Our target is a YbjN domain-containing protein from Actinomycetaceae.

Here is its sequence: MGWFNKKQPSEPSPVALDEVRPISTERMALLFDTEGWHWRIDDDGDLGGMWDGSMFYFRLTGKDKEVLNIVSFMKGTYPRELRSDLLNHIEDWHRTKLWPKGYFREVPGDRLQVMAEVNVDYEHGATDAQLMQNFRCALGTTLQFFTSITEQFGAAEEAEKPEGE

And here is the minibinder we start from: SLREQFEEIKANSDEDPDVLKAKFKELKAKVDEELPEDPENEEELMVIANTLDMIIYEGLEDKEILERKFKIIDEKFAEMEARQ

The two are predicted to dock like this:
Amino acid sequence: MGWFNKKQPSEPSPVALDEVRPISTERMALLFDTEGWHWRIDDDGDLGGMWDGSMFYFRLTGKDKEVLNIVSFMKGTYPRELRSDLLNHIEDWHRTKLWPKGYFREVPGDRLQVMAEVNVDYEHGATDAQLMQNFRCALGTTLQFFTSITEQFGAAEEAEKPEGE
Amino acid sequence: SLREQFEEIKANSDEDPDVLKAKFKELKAKVDEELPEDPENEEELMVIANTLDMIIYEGLEDKEILERKFKIIDEKFAEMEARQ
Repeated sequence: MGWFNKKQPSEPSPVALDEVRPISTERMALLFDTEGWHWRIDDDGDLGGMWDGSMFYFRLTGKDKEVLNIVSFMKGTYPRELRSDLLNHIEDWHRTKLWPKGYFREVPGDRLQVMAEVNVDYEHGATDAQLMQNFRCALGTTLQFFTSITEQFGAAEEAEKPEGE
Repeated sequence: SLREQFEEIKANSDEDPDVLKAKFKELKAKVDEELPEDPENEEELMVIANTLDMIIYEGLEDKEILERKFKIIDEKFAEMEARQ
């Protein structure tokens, strides 16, 4: 009686769900589209988008474009006199967290821009699930890292926006 | 308007999580539709849409995280409105 209504659910084959394929910018953009993420290719040809107002780039590097480098730039900057305190915060993060690799760069005006990276070697390819899990992990942990910076040091100074007049 | 819809969701953020999630999905769909039609505000709309995705994906249980996301979305609407 009941079992003829549905012999069994249609399940994807294990190979189809976990098919390993080479990584590429086009493949990542298709995954972003499927996930409902908005993305752009910038002036340098890099795939990117903004989450929580921070810019993220998804770059392929390495000899054969096999390394995914997810680099992000925290919105706003801090005064250079906080350099030692930022270094201590970042060291503590690295001792206690798995992701991301945090750092900063000097920018004009004696300011420091906080940055983060997550790098994964996909030399042997990846499934869609593996890629999406890495994207979500990189986004989530990087935004947590940036939040930890604002909780410790206050809001970063942002460039003044043009007035709407 | 998108802002009015966002403010209604925010004002009722203690609703049943499934109902609230459906409202965020509806709002995100409208932002997705607006984004290609408004190149002047592309960056702000991108941030709003991607922030709504993170709210939908991460869930609605951590109120402190949710309030931070709301603040981000509010700031982007304010930036767009200041440009008008």

Every structure and every binding outcome that follows comes from computation, not from experiment.

We begin with V47S, in the binder's third helix. Should this change be made, recognition of the target is predicted to improve. The valine rests against the target's M50 and G53. Serine keeps the contact with M50, and its hydroxyl can do something valine's side chain cannot: it forms a hydrogen bond to the backbone of G53. One turn along the helix, the binder's T51 gains hydrogen bonds to the backbone and side chain of target D52. Some packing is lost, between binder A49 and target H38 and between binder K69 and target D52, but this target loop seems to reward polar partners. We carry V47S forward as the running best.

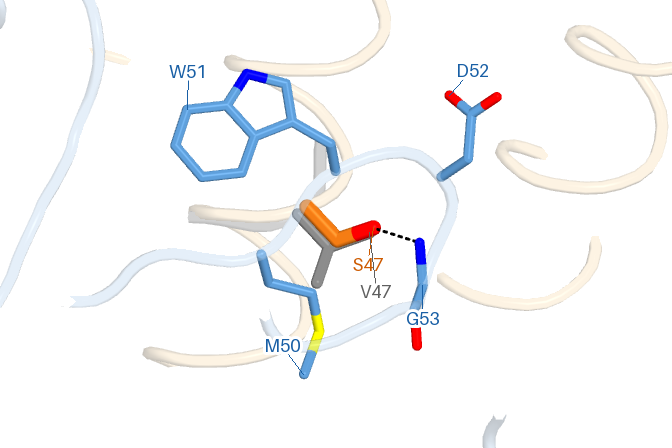
V47S beside target M50, W51, D52 and G53, with the old side chain in gray, the new one in orange and the target's residues in blue. Only one of the repeated predictions is pictured each time, with dashes for its possible hydrogen bonds; only those that persist from model to model count as bonds in the text.

Farther along that helix, we have Y57W. Carrying this change, the binder is expected to attach less firmly than the running best. The tyrosine lies against R136, in a target helix, and so does the tryptophan. The larger ring finds no new partner, and the contacts alone don't explain the decline.

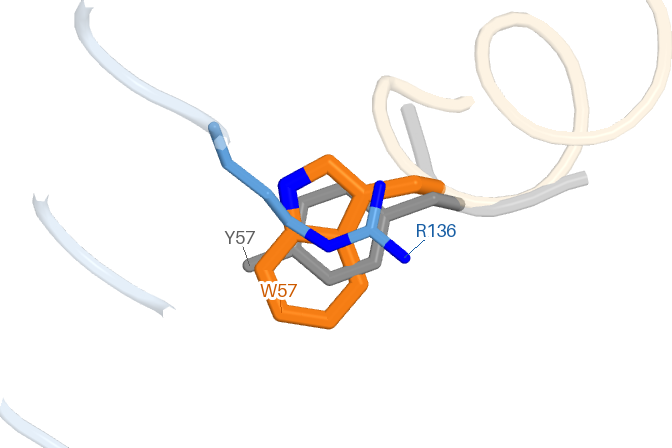
Y57W next to the target's R136.

Now to the second helix, and D32S. This design is predicted to be about as good a binder as the running best. The aspartate both touches the target's H38 and forms a hydrogen bond with it. Serine gives up the packing and keeps the bond, which suggests that the negative charge is dispensable here. With nothing gained, we stay with aspartate.

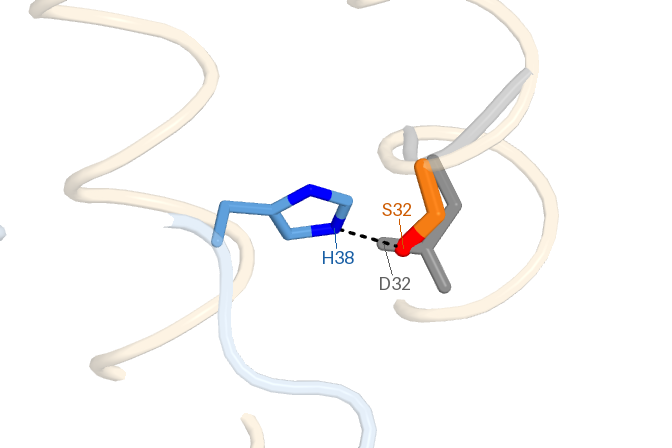
D32S with the target's H38.

What about D32L, at the same position? Taken on its own, it appears to strongly disfavor binding in the prediction. Leucine is close to aspartate in shape, but its side chain cannot form a hydrogen bond to target H38. The binder can no longer be placed reliably, so we have no new contacts to read. Since serine is tolerated, a reasonable inference is that this position needs a small polar partner for the histidine.

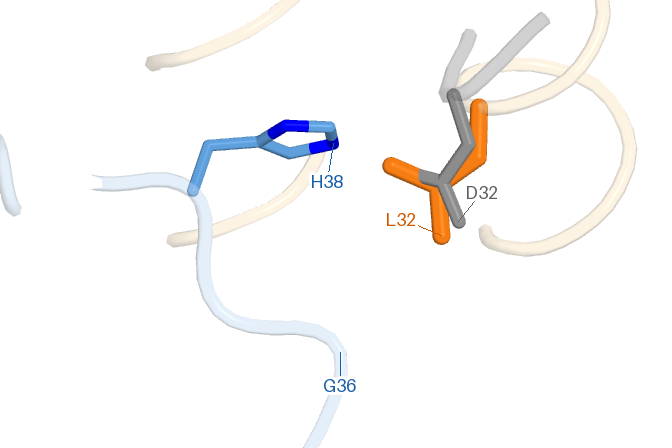
D32L near the target's G36 and H38.

Back in the third helix, the N50F design gives a large loss in predicted affinity. The asparagine forms hydrogen bonds to the backbone of target H38 and M50 while leaning on target W51. Phenylalanine cannot make those bonds, and it brings a bulky ring to a spot where the target's backbone comes close. Either could be why the modelled complex has no dependable arrangement.

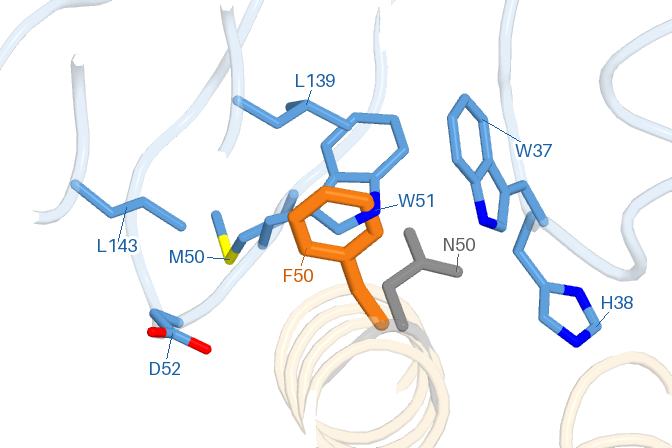
N50F, laid onto the earlier design's pose, among target W37, H38, M50, W51, D52, L139 and L143.

We move to the fourth helix for E79A. In silico, this design's affinity declines relative to the running best. The glutamate makes a salt bridge with the target's K75, although it also sits near the like charge of target E158. Alanine removes the attraction and the repulsion together, and has no lasting contact with the target. Apparently the salt bridge is worth more than the repulsion costs.

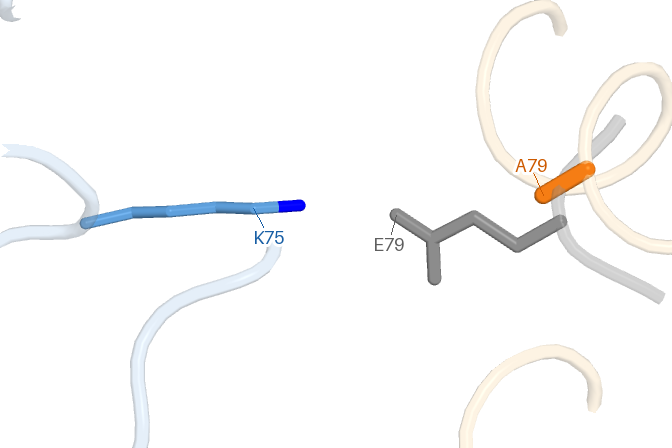
E79A and the target's K75.

In the same helix, should we make R68Q, predicted recognition of the target will continue essentially unaltered. The arginine lies against target T147 and forms a salt bridge with target E151. Glutamine replaces these with a neutral hydrogen bond to E151. A positive charge therefore seems optional here, and the running best keeps its arginine.

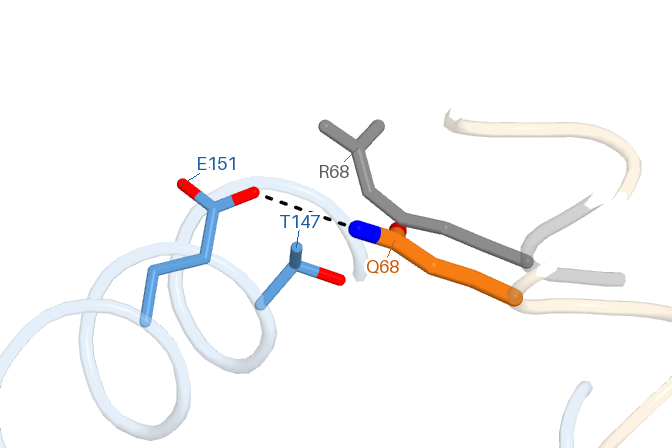
R68Q facing target T147 and E151.

Let's return to binder position 50. Carrying N50S, the binder is predicted to attach far less firmly. Once again, its placement on the target becomes uncertain. Serine is small and polar, so excess bulk cannot explain both this result and that of phenylalanine. What both lack is asparagine's amide, which can donate and accept hydrogen bonds and probably has just the reach needed for the backbone of target H38 and M50.

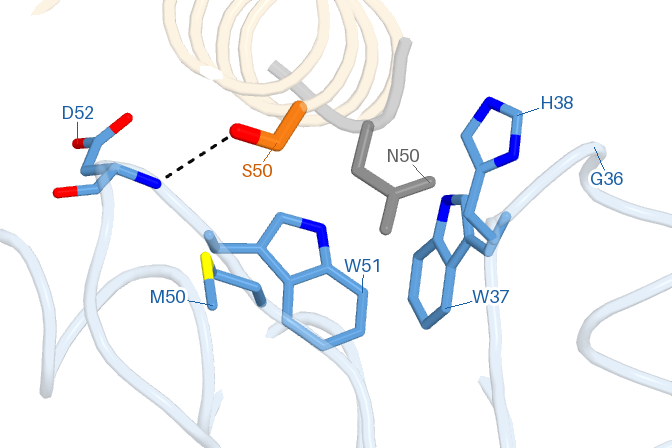
N50S among target G36, W37, H38, M50, W51 and D52.

One turn along the third helix comes M54W. This design is computed to be a worse binder than the running best. In the running best, the methionine fits into a hydrophobic patch made of target W51, L139 and L143. With tryptophan the binder shifts, and the ring lands instead on target H38, W39, R40, G49 and M50, with a hydrogen bond to the M50 backbone. Binder D53 loses its salt bridge to target R136, though a repulsion between binder E64 and target E151 also goes. The likely reading is that the rigid ring cannot fit where the flexible methionine does.

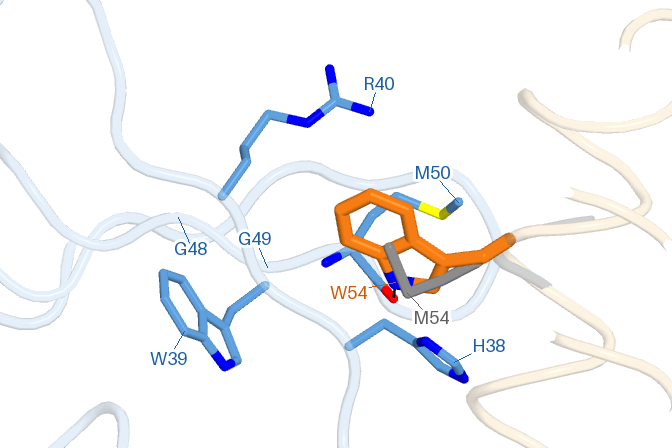
M54W, with the old binder laid onto the new pose, beside target H38, W39, R40, G48, G49 and M50.

Now consider R68T, in the fourth helix. By itself, this change appears roughly neutral for predicted binding. The short threonine keeps neither of arginine's contacts, with target T147 or E151, and finds no stable replacement. Binder E64 also ceases to sit near the like charge of E151, which may offset the loss. Together with the glutamine result, this suggests that position 68 contributes little. The running best stands.

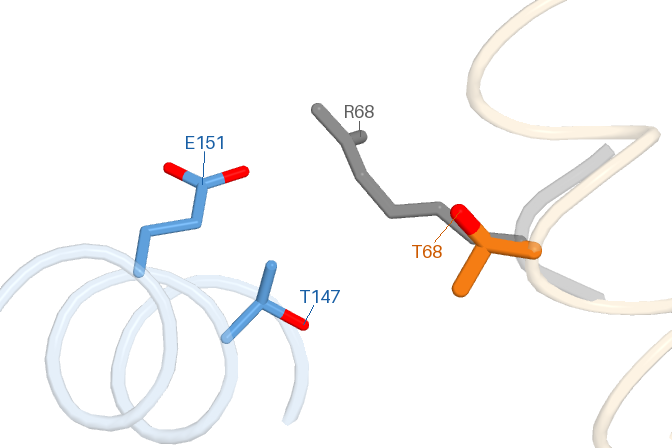
R68T opposite target T147 and E151.

The M46N design, in the third helix, gives a loss in predicted affinity. The methionine stretches across target H38, W39, R40, G49 and M50. Asparagine reaches only H38, touching it and forming a hydrogen bond. The neighbors adjust: binder A49 and N50 now touch H38, and binder K69 meets target D52. Meanwhile, binder D32 and E43 lose their packing against target H38 and M50, respectively, and binder S47 loses its bond to target G53. A local hydrogen bond seems a poor trade for methionine's broad coverage.

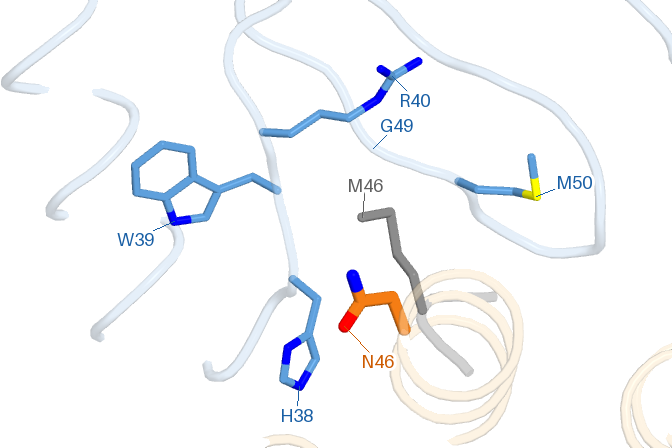
M46N against target H38, W39, R40, G49 and M50.

Carrying Y57P, also in the third helix, the binder is expected to attach much less firmly. The ring that lies against target R136 is gone, and no trustworthy bound structure emerges. Proline lacks the backbone amide hydrogen that a helix uses for its own bonding, so it may disturb the binder's shape as well as removing a contact.

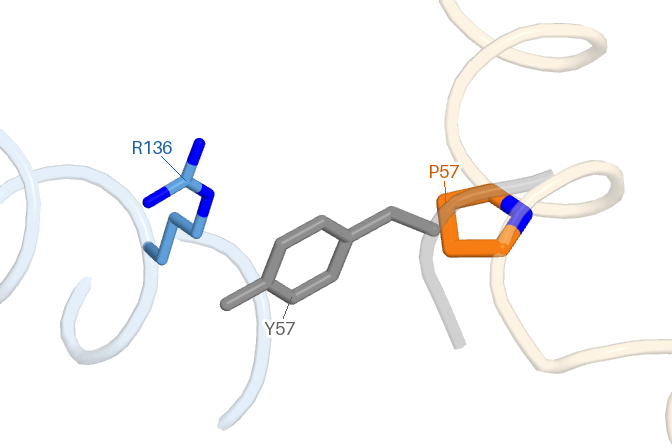
Y57P beside the target's R136.

In the second helix, we try L35V. This design is predicted to be a better binder than the running best. Leucine and the shorter valine both touch target H38, so the differences lie elsewhere. Binder N50 gains packing against H38, and binder K69 against target D52, while binder D32, E43 and M46 lose packing against target H38, M50 and G49, respectively. Perhaps the smaller side chain lets the helices settle more comfortably, but this mixed exchange offers no clear explanation. L35V joins V47S in the running best.

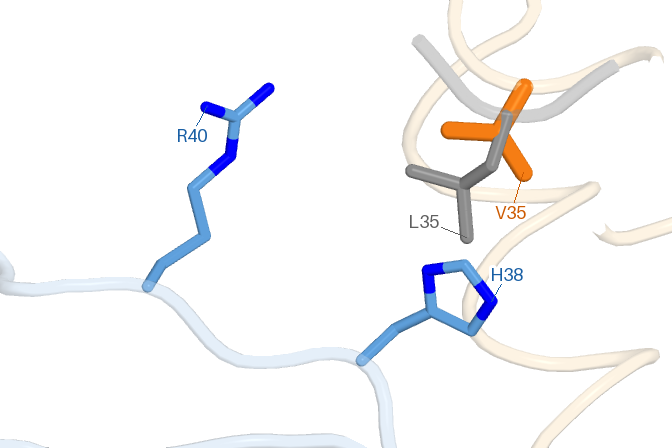
L35V with target H38 and R40.

Next is D53E, in the third helix. Taken on its own, it appears about neutral for modelled binding. The aspartate rests on target W37, forms a hydrogen bond with it and makes a salt bridge with target R136, despite the nearby negative charge of target E35. Glutamate preserves all of that. There are adjustments around it, including a hydrogen bond from binder T51 to target D52 and a move of binder M54 from target L139 toward L143. The extra length seems tolerated, and we keep aspartate.

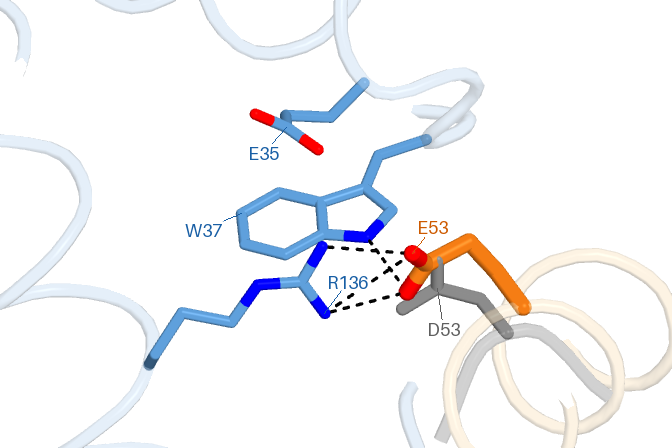
D53E among target E35, W37 and R136.

At the same position, the D53I design gives a large drop in predicted affinity. Isoleucine still touches target W37, but it makes neither the hydrogen bond nor the salt bridge, and binder Y57 loses its contact with target R136 too. Removing the repulsion from target E35 evidently doesn't compensate. Set beside glutamate, this points to the carboxylate as the feature that matters.

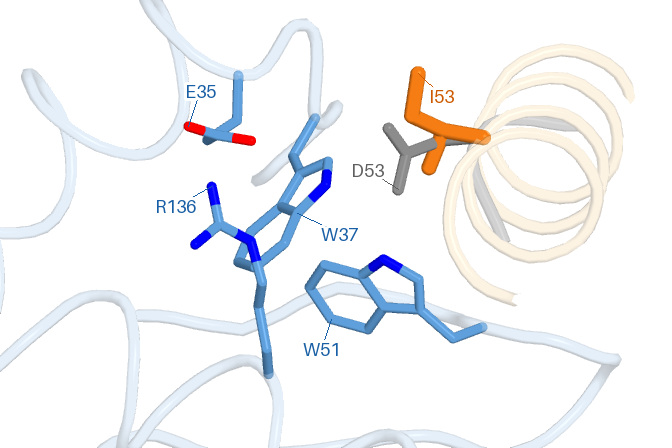
D53I with target E35, W37, W51 and R136.

Over in the fourth helix, we have I72A. In silico, this design's affinity improves over the running best. Alanine, small as it is, keeps isoleucine's contact with target D52. Binder K69 loses its packing there, but binder D32 regains packing against target H38, binder M46 again reaches target G49, and binder S47 picks up its hydrogen bond to the backbone of target G53. Trimming a bulky hydrophobic group beside a charged loop may let the rest of the interface sit better. We carry I72A forward.

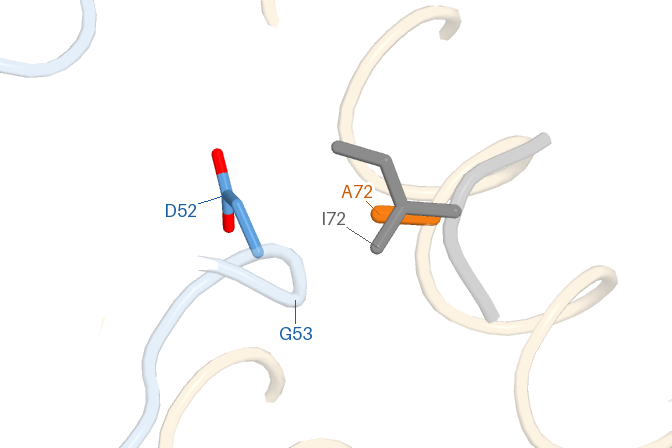
I72A beside target D52 and G53.

We come back to the third helix for M54F. Should this change be made, predicted recognition of the target will deteriorate sharply. Where methionine touches target W51, L139 and L143, phenylalanine touches only target G140. Binder N50 gains a backbone hydrogen bond to W51, and binder K69 gains packing against target D52 as binder T51 loses it. As with tryptophan, a rigid aromatic ring seems unable to follow the contours of this hydrophobic patch.

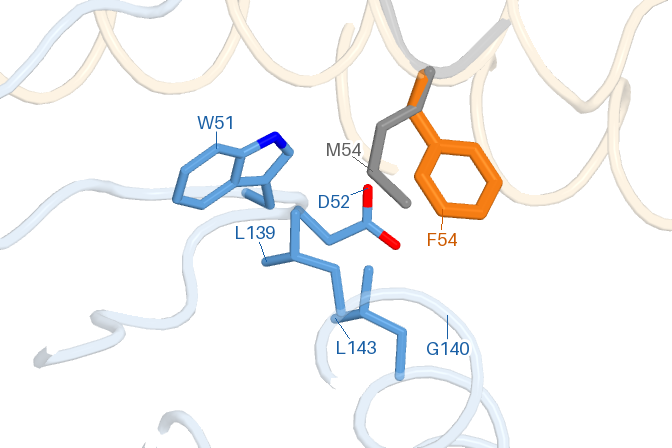
M54F among target W51, D52, L139, G140 and L143.

So the best design overall combines V47S, L35V and I72A. It is predicted to bind far better than the starting design, and its interface is modelled with confidence.

Here is its sequence: SLREQFEEIKANSDEDPDVLKAKFKELKAKVDEEVPEDPENEEELMSIANTLDMIIYEGLEDKEILERKFKAIDEKFAEMEARQ

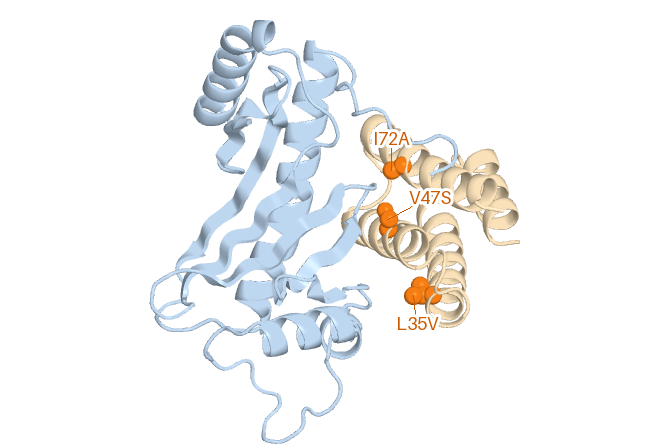
The whole final complex, with the target in pale blue, the binder in pale orange and the side chains changed by L35V, V47S and I72A as orange spheres.

What, then, does this target want from a binder? The predictions favor an interface carried by the third helix. They favor flexible methionines at binder positions 46 and 54, the first spread over the target surface around H38 and M50, the second fitted against target W51, L139 and L143. They favor asparagine at binder position 50 to bond with the target's backbone, an acidic side chain at 53 for target W37 and R136, and tyrosine at 57 against that same arginine.

Around this core, the predictions favor smaller side chains: serine at binder position 47, which works with binder T51 to engage the target's D52 and G53 loop, valine at 35 and alanine at 72. Binder position 32 does best with a small hydrogen-bonding partner for target H38, and 79 with glutamate rather than alanine, while 68 is forgiving. What they disfavor is aromatic bulk at binder position 54, a shorter polar residue at 46, tryptophan or proline at 57, hydrophobic replacements at 32 or 53, and the loss of the amide at 50.